Client: Which surface of the target does this antibody Fv cover?

Consultant: It covers a loop bearing two glutamates, a neighboring strand, and a short helix with the loop that follows it, all on a LysM domain-containing protein from Bacteroidota. The structures and binding outcomes here are all computed, and none is measured.

Client: The target sequence is: MKINQFFKTNALAIAAIIFAGTTMSFKLAEKKAAPQDFYYNSSDISPNAFHNVANWNTTMPTDCSTEEPVRPCKVTVPEGSTLSSVLGSKTNSQVLAISQGYRPAP

The starting heavy and light chains are: VH: QVQLVQSGAEVKKPGASVKVSCKASGYTFTKYYINWMRQAPGQGLEWMGWINAEDGGTTYADKFQGRVTFTLDTSISTAYMELSRLRSDDTAVYYCARSMLSKADNRLDKWGQGTLVTVSS VL: DVVMTQSPLSLPVTLGQPASISCRSSQSLLDSNGLNFLHWYLQKPGQSPQLLIYLSNIVRWGVPDRFSGSGSGTDFTLKISRVEAEDVGVYYCMQALQTPFTFGQGTKLEIK

In silico complex, binder last:
Amino acid sequence: MKINQFFKTNALAIAAIIFAGTTMSFKLAEKKAAPQDFYYNSSDISPNAFHNVANWNTTMPTDCSTEEPVRPCKVTVPEGSTLSSVLGSKTNSQVLAISQGYRPAP
Amino acid sequence: QVQLVQSGAEVKKPGASVKVSCKASGYTFTKYYINWMRQAPGQGLEWMGWINAEDGGTTYADKFQGRVTFTLDTSISTAYMELSRLRSDDTAVYYCARSMLSKADNRLDKWGQGTLVTVSS
Amino acid sequence: DVVMTQSPLSLPVTLGQPASISCRSSQSLLDSNGLNFLHWYLQKPGQSPQLLIYLSNIVRWGVPDRFSGSGSGTDFTLKISRVEAEDVGVYYCMQALQTPFTFGQGTKLEIK
């Protein structure tokens, strides 16, 4: 279980310094957990396909761009949330609206 | 790739009209609005209105109502903006940009390169 | 019309340092679905504007992750965690909730 999160970058070294009056390695605060990115990896463009979590995984497709918004490319799930809650029961158009990038027609 | 290519620079006298074209390529033209903005030298951006490329419906910002007309030629995926009764304070770069009809959040995700219109005596 | 107010209007920044740009609207930009209809654009010198961030906090595909957006309702912020030379230009916020769509005055970011 991780109490902190967000913190990021450093590295690394929390510090045990100095109790004998002198040293400790300073532990650099490692940053908080990053939000998790999910990618639409399905050819399904039928109604309600885009909120179906089974159509998403963590592998970035090679064809994402800013061009024609046919399928979503990426959605970022904030720390403390889930893909299911971010997608909810959104329509395909609503999922596209919050998507970062798009994929062409299958 | 998606492109919006505008017509070249124009020099006009006060009282004249100007017509700027915006030719779209690389996407389905009729799924978008074409928005028109202008930017006077050294100043910010001002939205003039839009035209729905699906049905030709227009909205004009009140400031331009009565002086501006948006039209389409969907056979060549081109939008036009005509501004009449030009005055020196119409000197600006005019931009077209698209927004998707179905997303309704009106983001301007692709812009033309701009057309300088200079109005001087 | 919804009035958009940016601050600062001029933002000189040392390379590698953070930058923060504020945008305030005269009316709430939050829609019934909980989305903020606030978009950010960058106009680099001699170029047309380009979309950077939409719906207040969604970074456009291909924009570096040092850019972020936050805020809700009437107060919005664009942040750059470490400014690079290619970030120079004028940043505009735009409300897209109701016509006429309106822009902030712009924030000119330059390297000092």

Consultant: Numbering runs sequentially along each chain. Residues marked heavy or light belong to the antibody.

Client: Light Arg60 rests against target Thr66. What comes of mutating light arginine 60 to leucine?

Consultant: Predicted affinity decreases sharply, and no reliable pose emerges. Leucine may lack a charge or reach that matters here. The starting design remains the parent, the best design so far.

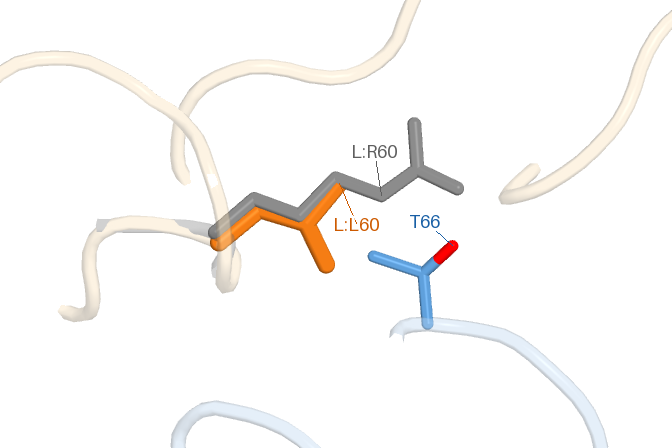
Light arginine 60 to leucine is laid onto the parent's pose near target Thr66, with the old side chain gray, the new one orange and the target blue. Each close-up shows one of several predicted models, with close polar atoms joined by dashes; the text goes by what most predictions agree on, which may be fewer bonds.

Client: Heavy Tyr32 only grazes target Glu68 and Pro69. What about heavy tyrosine 32 to serine?

Consultant: This variant is predicted to bind far worse, and its placement is uncertain. Such faint contacts don't explain the loss, though the ring may support the surrounding antibody loops.

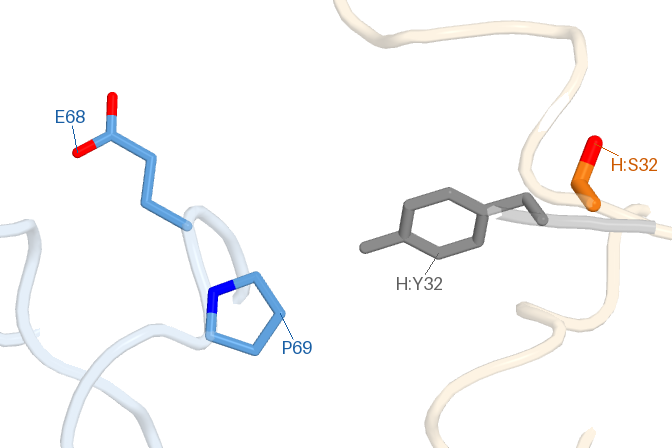
Heavy tyrosine 32 to serine is shown with target Glu68 and Pro69.

Client: Back beside target Thr66, how does light arginine 60 to threonine fare?

Consultant: It is far inferior by the score, with no dependable pose. A small polar side chain apparently cannot replace arginine either.

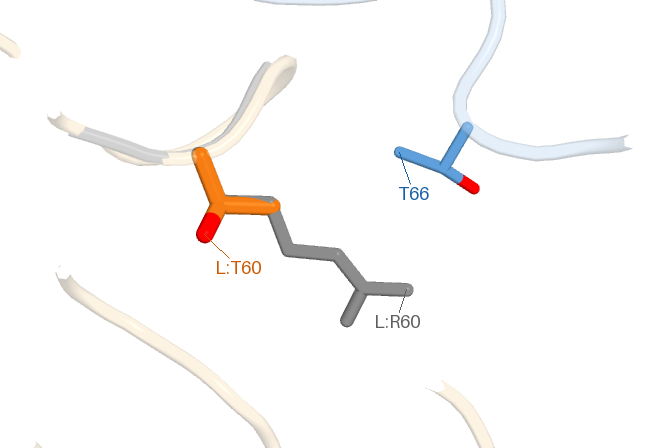
Light arginine 60 to threonine is overlaid on the parent's pose beside target Thr66.

Client: Light Asn33, in CDR-L1, brushes target Gln94. What does light asparagine 33 to aspartate do?

Consultant: Predicted affinity increases, and this variant becomes the parent. Light Asp33 still only brushes target Gln94, so contacts don't account for the gain. Its shape is nearly the same, which suggests an effect of the negative charge.

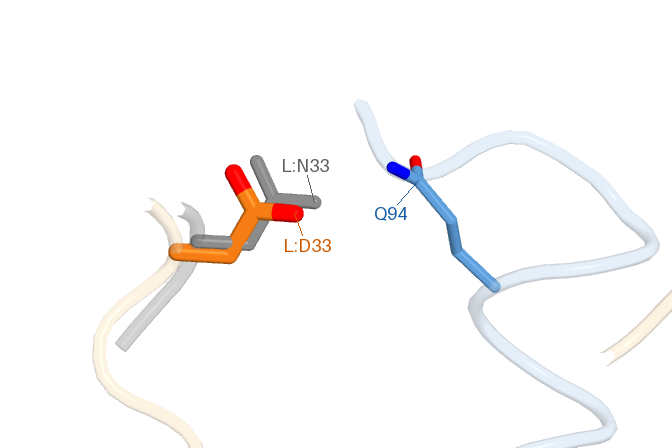
Light asparagine 33 to aspartate appears next to target Gln94.

Client: And a ring at the target Thr66 contact, light arginine 60 to phenylalanine?

Consultant: Predicted affinity is much lower, and the complex has no trustworthy arrangement. Bulk alone seems insufficient. Leucine, threonine and phenylalanine all lack arginine's positively charged, hydrogen-bonding tip, a plausible common cause that the Thr66 contact does not establish.

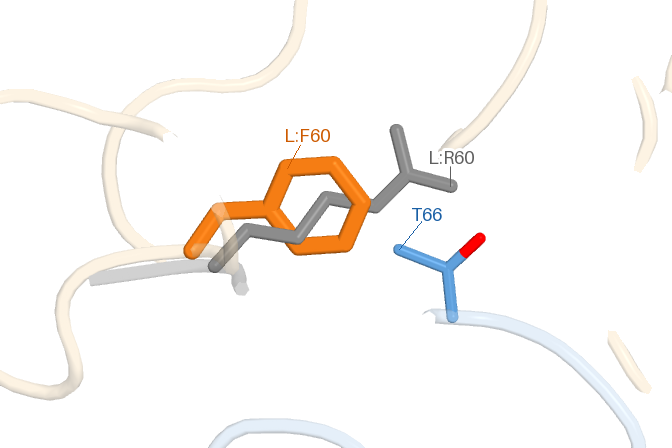
Light arginine 60 to phenylalanine is drawn with target Thr66.

Client: In CDR-H3, heavy Lys103 lies against target Leu96 and Ala97 and hydrogen-bonds to Tyr102. What follows from heavy lysine 103 to glutamate?

Consultant: Predicted affinity is about the same, so the parent stays. The glutamate settles against target Ser93 and Gln94 instead. Either the new contacts offset the old ones, or this position contributes little.

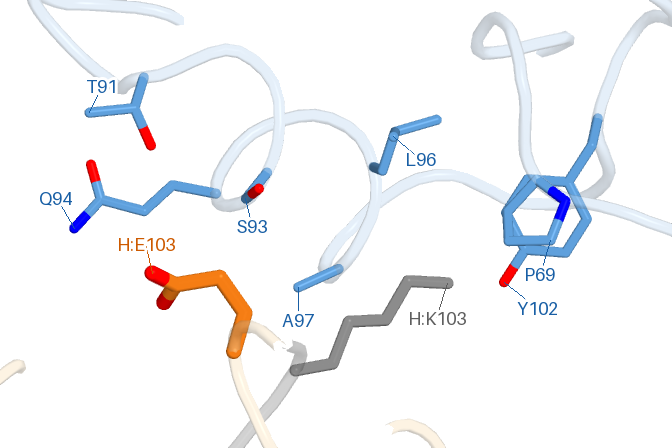
Heavy lysine 103 to glutamate is shown among target residues including Ser93, Gln94, Leu96, Ala97 and Tyr102.

Client: Heavy Asn106 makes no lasting contact with the target. How about heavy asparagine 106 to glutamine?

Consultant: It is level with the parent by the score and is not kept. The longer amide also finds no steady partner. Heavy Ser102 loses its backbone hydrogen bond to target Ser93, apparently at little cost.

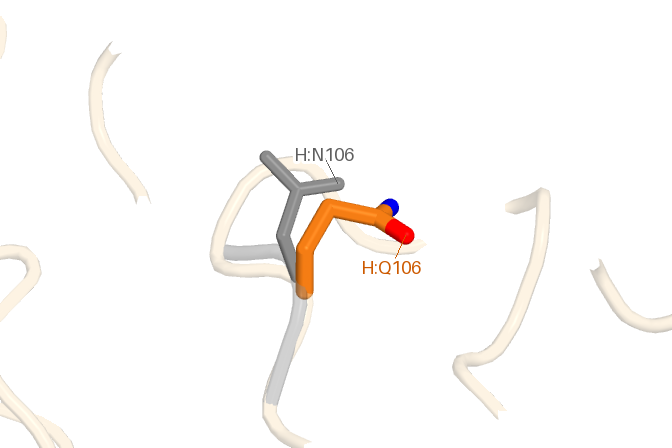
Heavy asparagine 106 to glutamine is shown with no target residue near enough to draw.

Client: Light Trp61, in CDR-L2, nestles among target Met60, Cys64, Ser65, Thr66, Cys73, Lys74, Gln100 and Gly101. What happens with light tryptophan 61 to leucine?

Consultant: The variant is predicted to bind much worse, and it cannot be placed with confidence. Tryptophan's broad, flat ring bridges separate stretches of the target chain, and leucine is probably too small to do that.

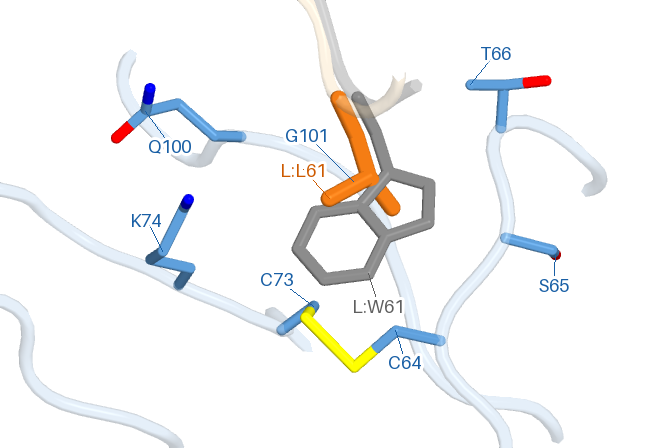
Light tryptophan 61 to leucine is drawn amid target Cys64, Ser65, Thr66, Cys73, Lys74, Gln100 and Gly101.

Client: Heavy Asp105, in CDR-H3, just reaches target Ala97. What about heavy aspartate 105 to methionine?

Consultant: Predicted affinity increases greatly, making this the parent, with light Asp33 retained. Heavy Met105 fits against target Pro69, Leu96, Ala97 and Tyr102. That largely nonpolar patch likely suits a flexible hydrophobic side chain better than a carboxylate, which is costly to take out of water. Elsewhere, heavy Thr28 gains a hydrogen bond to target Glu68, heavy Ser102 bonds to target Ser93 through its side chain instead of its backbone, and heavy Lys103 no longer leans on target Ala97.

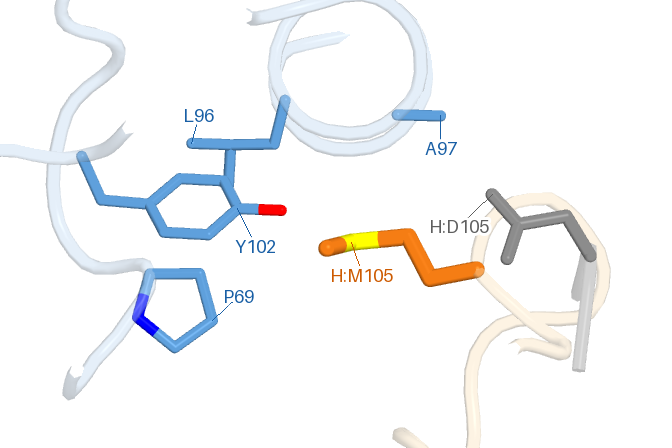
Heavy aspartate 105 to methionine is shown with target Pro69, Leu96, Ala97 and Tyr102, the old binder laid onto the new pose.

Client: Heavy Tyr27, in CDR-H1, skims target Glu68. How does heavy tyrosine 27 to lysine compare?

Consultant: It is predicted to bind about as well, and the parent stands. Lysine also only skims target Glu68, forming no salt bridge. Heavy Gln1 replaces heavy Val2 in packing against target Glu67, heavy Thr28 loses its backbone bond to target Glu68, and heavy Met105 leaves target Pro69.

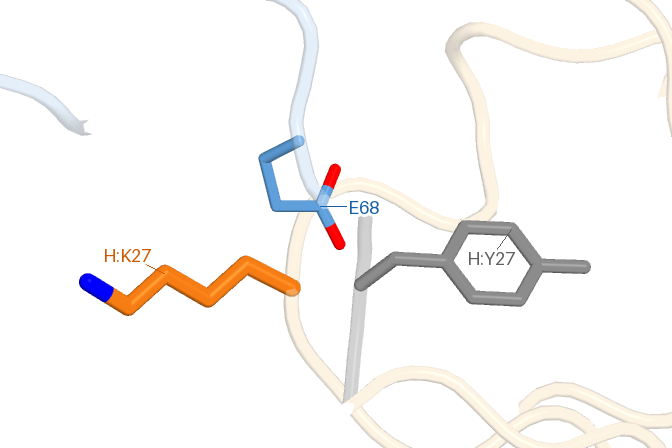
Heavy tyrosine 27 to lysine appears beside target Glu68.

Client: Light Val59 hydrogen-bonds through its backbone to target Gln100. What does light valine 59 to asparagine give?

Consultant: Predicted affinity holds steady, and the mutation is not adopted. The bond persists, presumably because it does not use the side chain.

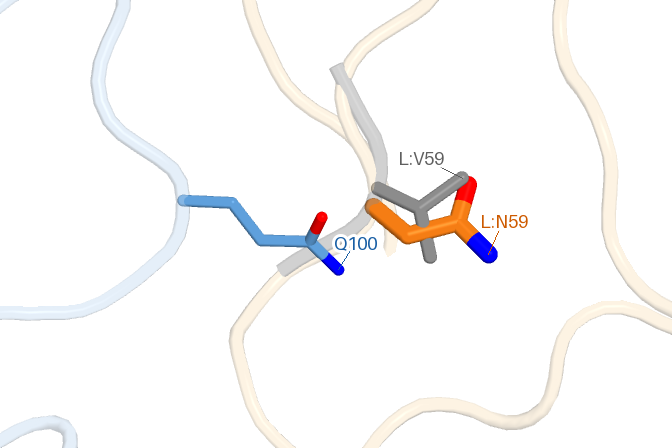
Light valine 59 to asparagine is drawn with target Gln100.

Client: Heavy Ser102 hydrogen-bonds to target Ser93. And heavy serine 102 to asparagine?

Consultant: The two are comparable by the score, so serine stays. Asparagine bonds to the same residue, suggesting that either small polar group serves.

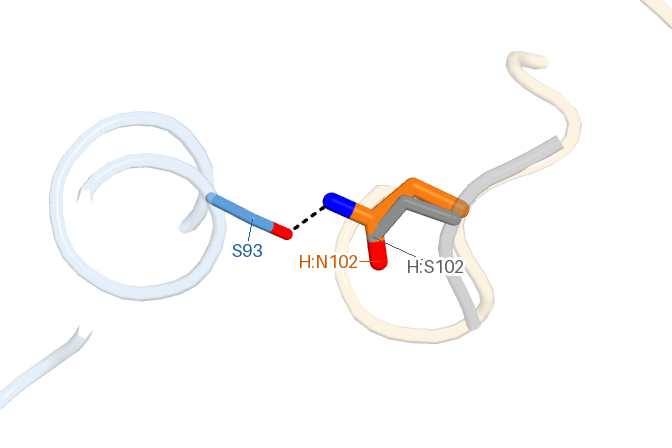
Heavy serine 102 to asparagine is shown near target Ser93.

Client: Heavy Arg107 presses on target Ala97 and hydrogen-bonds to its backbone and to target Tyr102. What about heavy arginine 107 to tyrosine?

Consultant: Predicted affinity is far lower. Tyrosine keeps both hydrogen bonds but not the packing, and light Trp61 loses a bond to the backbone of target Cys64. Arginine's charge or flexible stem may therefore matter beyond its hydrogen bonds.

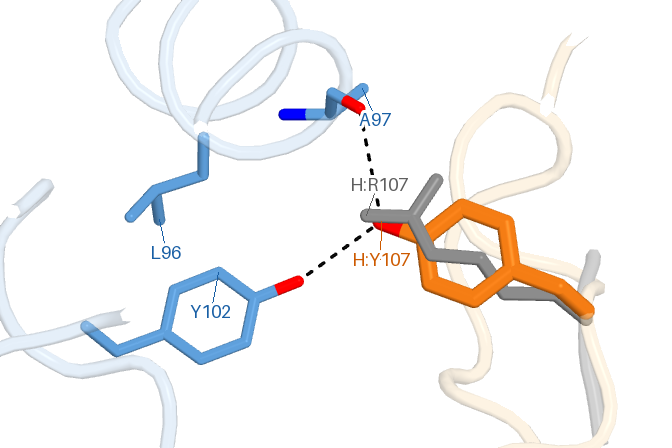
Heavy arginine 107 to tyrosine appears with target Leu96, Ala97 and Tyr102.

Client: Light Asp33 has its glancing contact with target Gln94. How does light aspartate 33 to tyrosine do?

Consultant: By the score it is greatly inferior. Tyrosine has no stable target contact, heavy Thr28 loses its bonds to target Glu68, and heavy Met105 slips off target Pro69. The bulky ring may shift the whole binder, and it also removes the charge that seems to favor aspartate over asparagine.

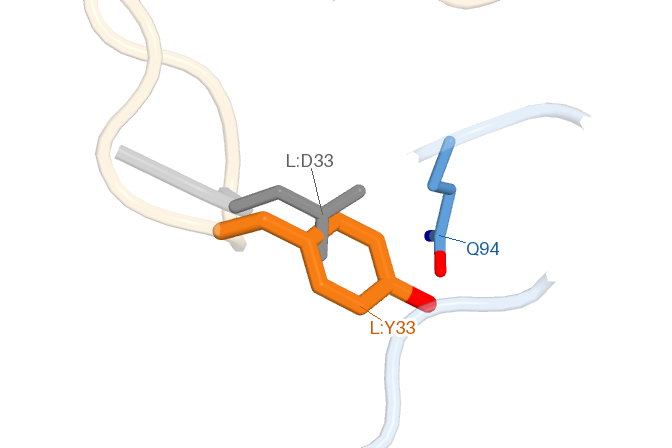
Light aspartate 33 to tyrosine is drawn near target Gln94.

Client: Heavy Ala104 scarcely meets target Ala97. What comes of heavy alanine 104 to serine?

Consultant: Predicted affinity is essentially unchanged, and the parent remains. Serine lightly touches target Ser93 and Ala97, probably too loosely for its hydroxyl to matter.

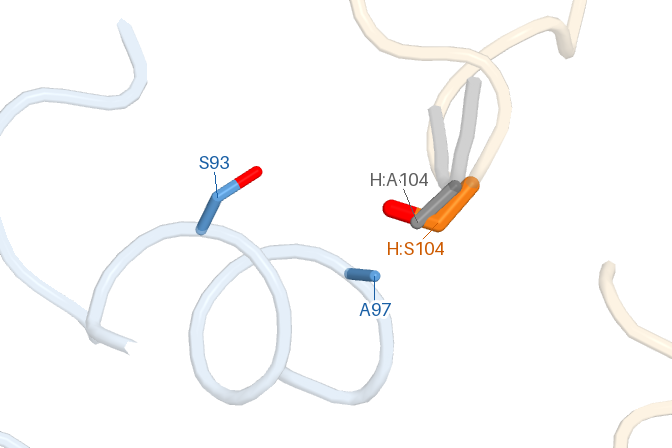
Heavy alanine 104 to serine is shown with target Ser93 and Ala97.

Client: Returning to the ring that skims target Glu68, what about heavy tyrosine 27 to arginine?

Consultant: It is predicted to bind much like the parent and is not carried forward. Contact with target Glu68 stays marginal. Heavy Val2 and heavy Lys110 lose their packing against target Glu67 and Thr66 respectively, and heavy Thr28 loses its backbone bond to target Glu68. As with lysine, merely placing a positive charge near the glutamate seems to bring no net benefit.

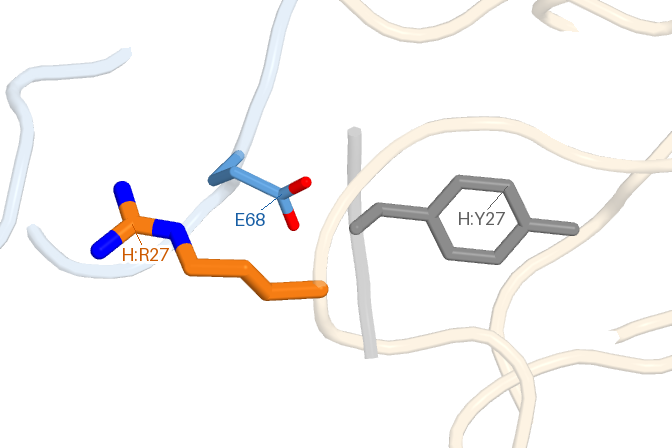
Heavy tyrosine 27 to arginine appears next to target Glu68.

Client: And heavy arginine 107 to valine, where the parent engages target Ala97 and Tyr102?

Consultant: Predicted affinity decreases steeply. Valine makes no sustained target contact, heavy Met105 comes away from target Pro69 and Leu96, and heavy Thr28 loses a bond to target Glu68. Together with the tyrosine variant, this suggests that the long, charged arginine helps seat the wider interface.

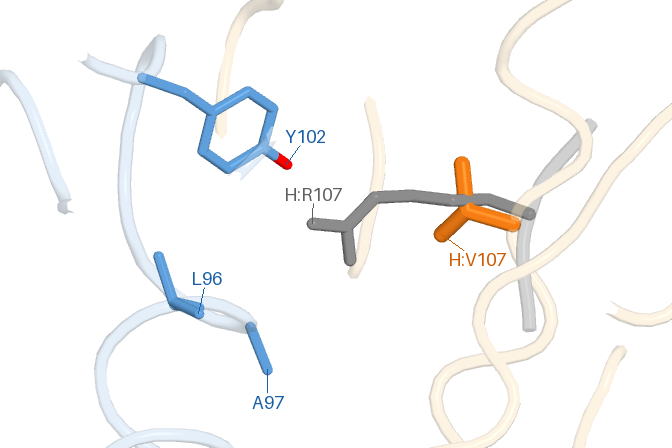
Heavy arginine 107 to valine is drawn with target Leu96, Ala97 and Tyr102.

Client: Which design is best overall?

Consultant: The one combining light asparagine 33 to aspartate with heavy aspartate 105 to methionine. It is predicted to bind far better than the start, with a confidently modelled interface. Its sequence is: VH: QVQLVQSGAEVKKPGASVKVSCKASGYTFTKYYINWMRQAPGQGLEWMGWINAEDGGTTYADKFQGRVTFTLDTSISTAYMELSRLRSDDTAVYYCARSMLSKAMNRLDKWGQGTLVTVSS VL: DVVMTQSPLSLPVTLGQPASISCRSSQSLLDSDGLNFLHWYLQKPGQSPQLLIYLSNIVRWGVPDRFSGSGSGTDFTLKISRVEAEDVGVYYCMQALQTPFTFGQGTKLEIK

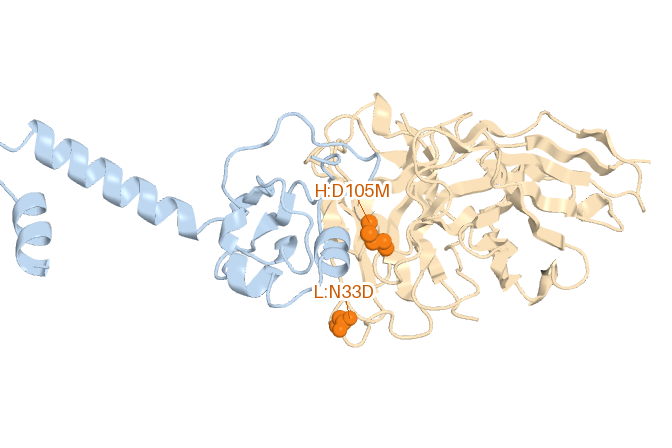
The whole final complex shows the target in pale blue and the binder in pale orange, with light Asp33 and heavy Met105 as orange spheres.

Client: So what does this target want from a binder?

Consultant: The predictions favor a flexible hydrophobic side chain, methionine, at heavy 105 against target Pro69, Leu96, Ala97 and Tyr102, with arginine alongside at heavy 107. They favor tryptophan's broad ring at light 61 and arginine at light 60, by target Thr66. They also prefer heavy Tyr32 and a small acidic residue at light 33, although both have little direct contact. In the modelled complex, heavy Val2, Thr28, Arg98 and Lys110 hold the target's acidic loop, while light Tyr54, Ile58 and Val59 meet target Ile98 to Gln100. Of these, only light Val59 is probed by a mutation.

The substitutions tried at heavy 27, 102, 103, 104 and 106 and at light 59 make little predicted difference. The predictions argue against replacing light Arg60 or heavy Arg107, shrinking light Trp61 or heavy Tyr32, putting a bulky ring at light 33, or leaving aspartate at heavy 105 beside the nonpolar patch.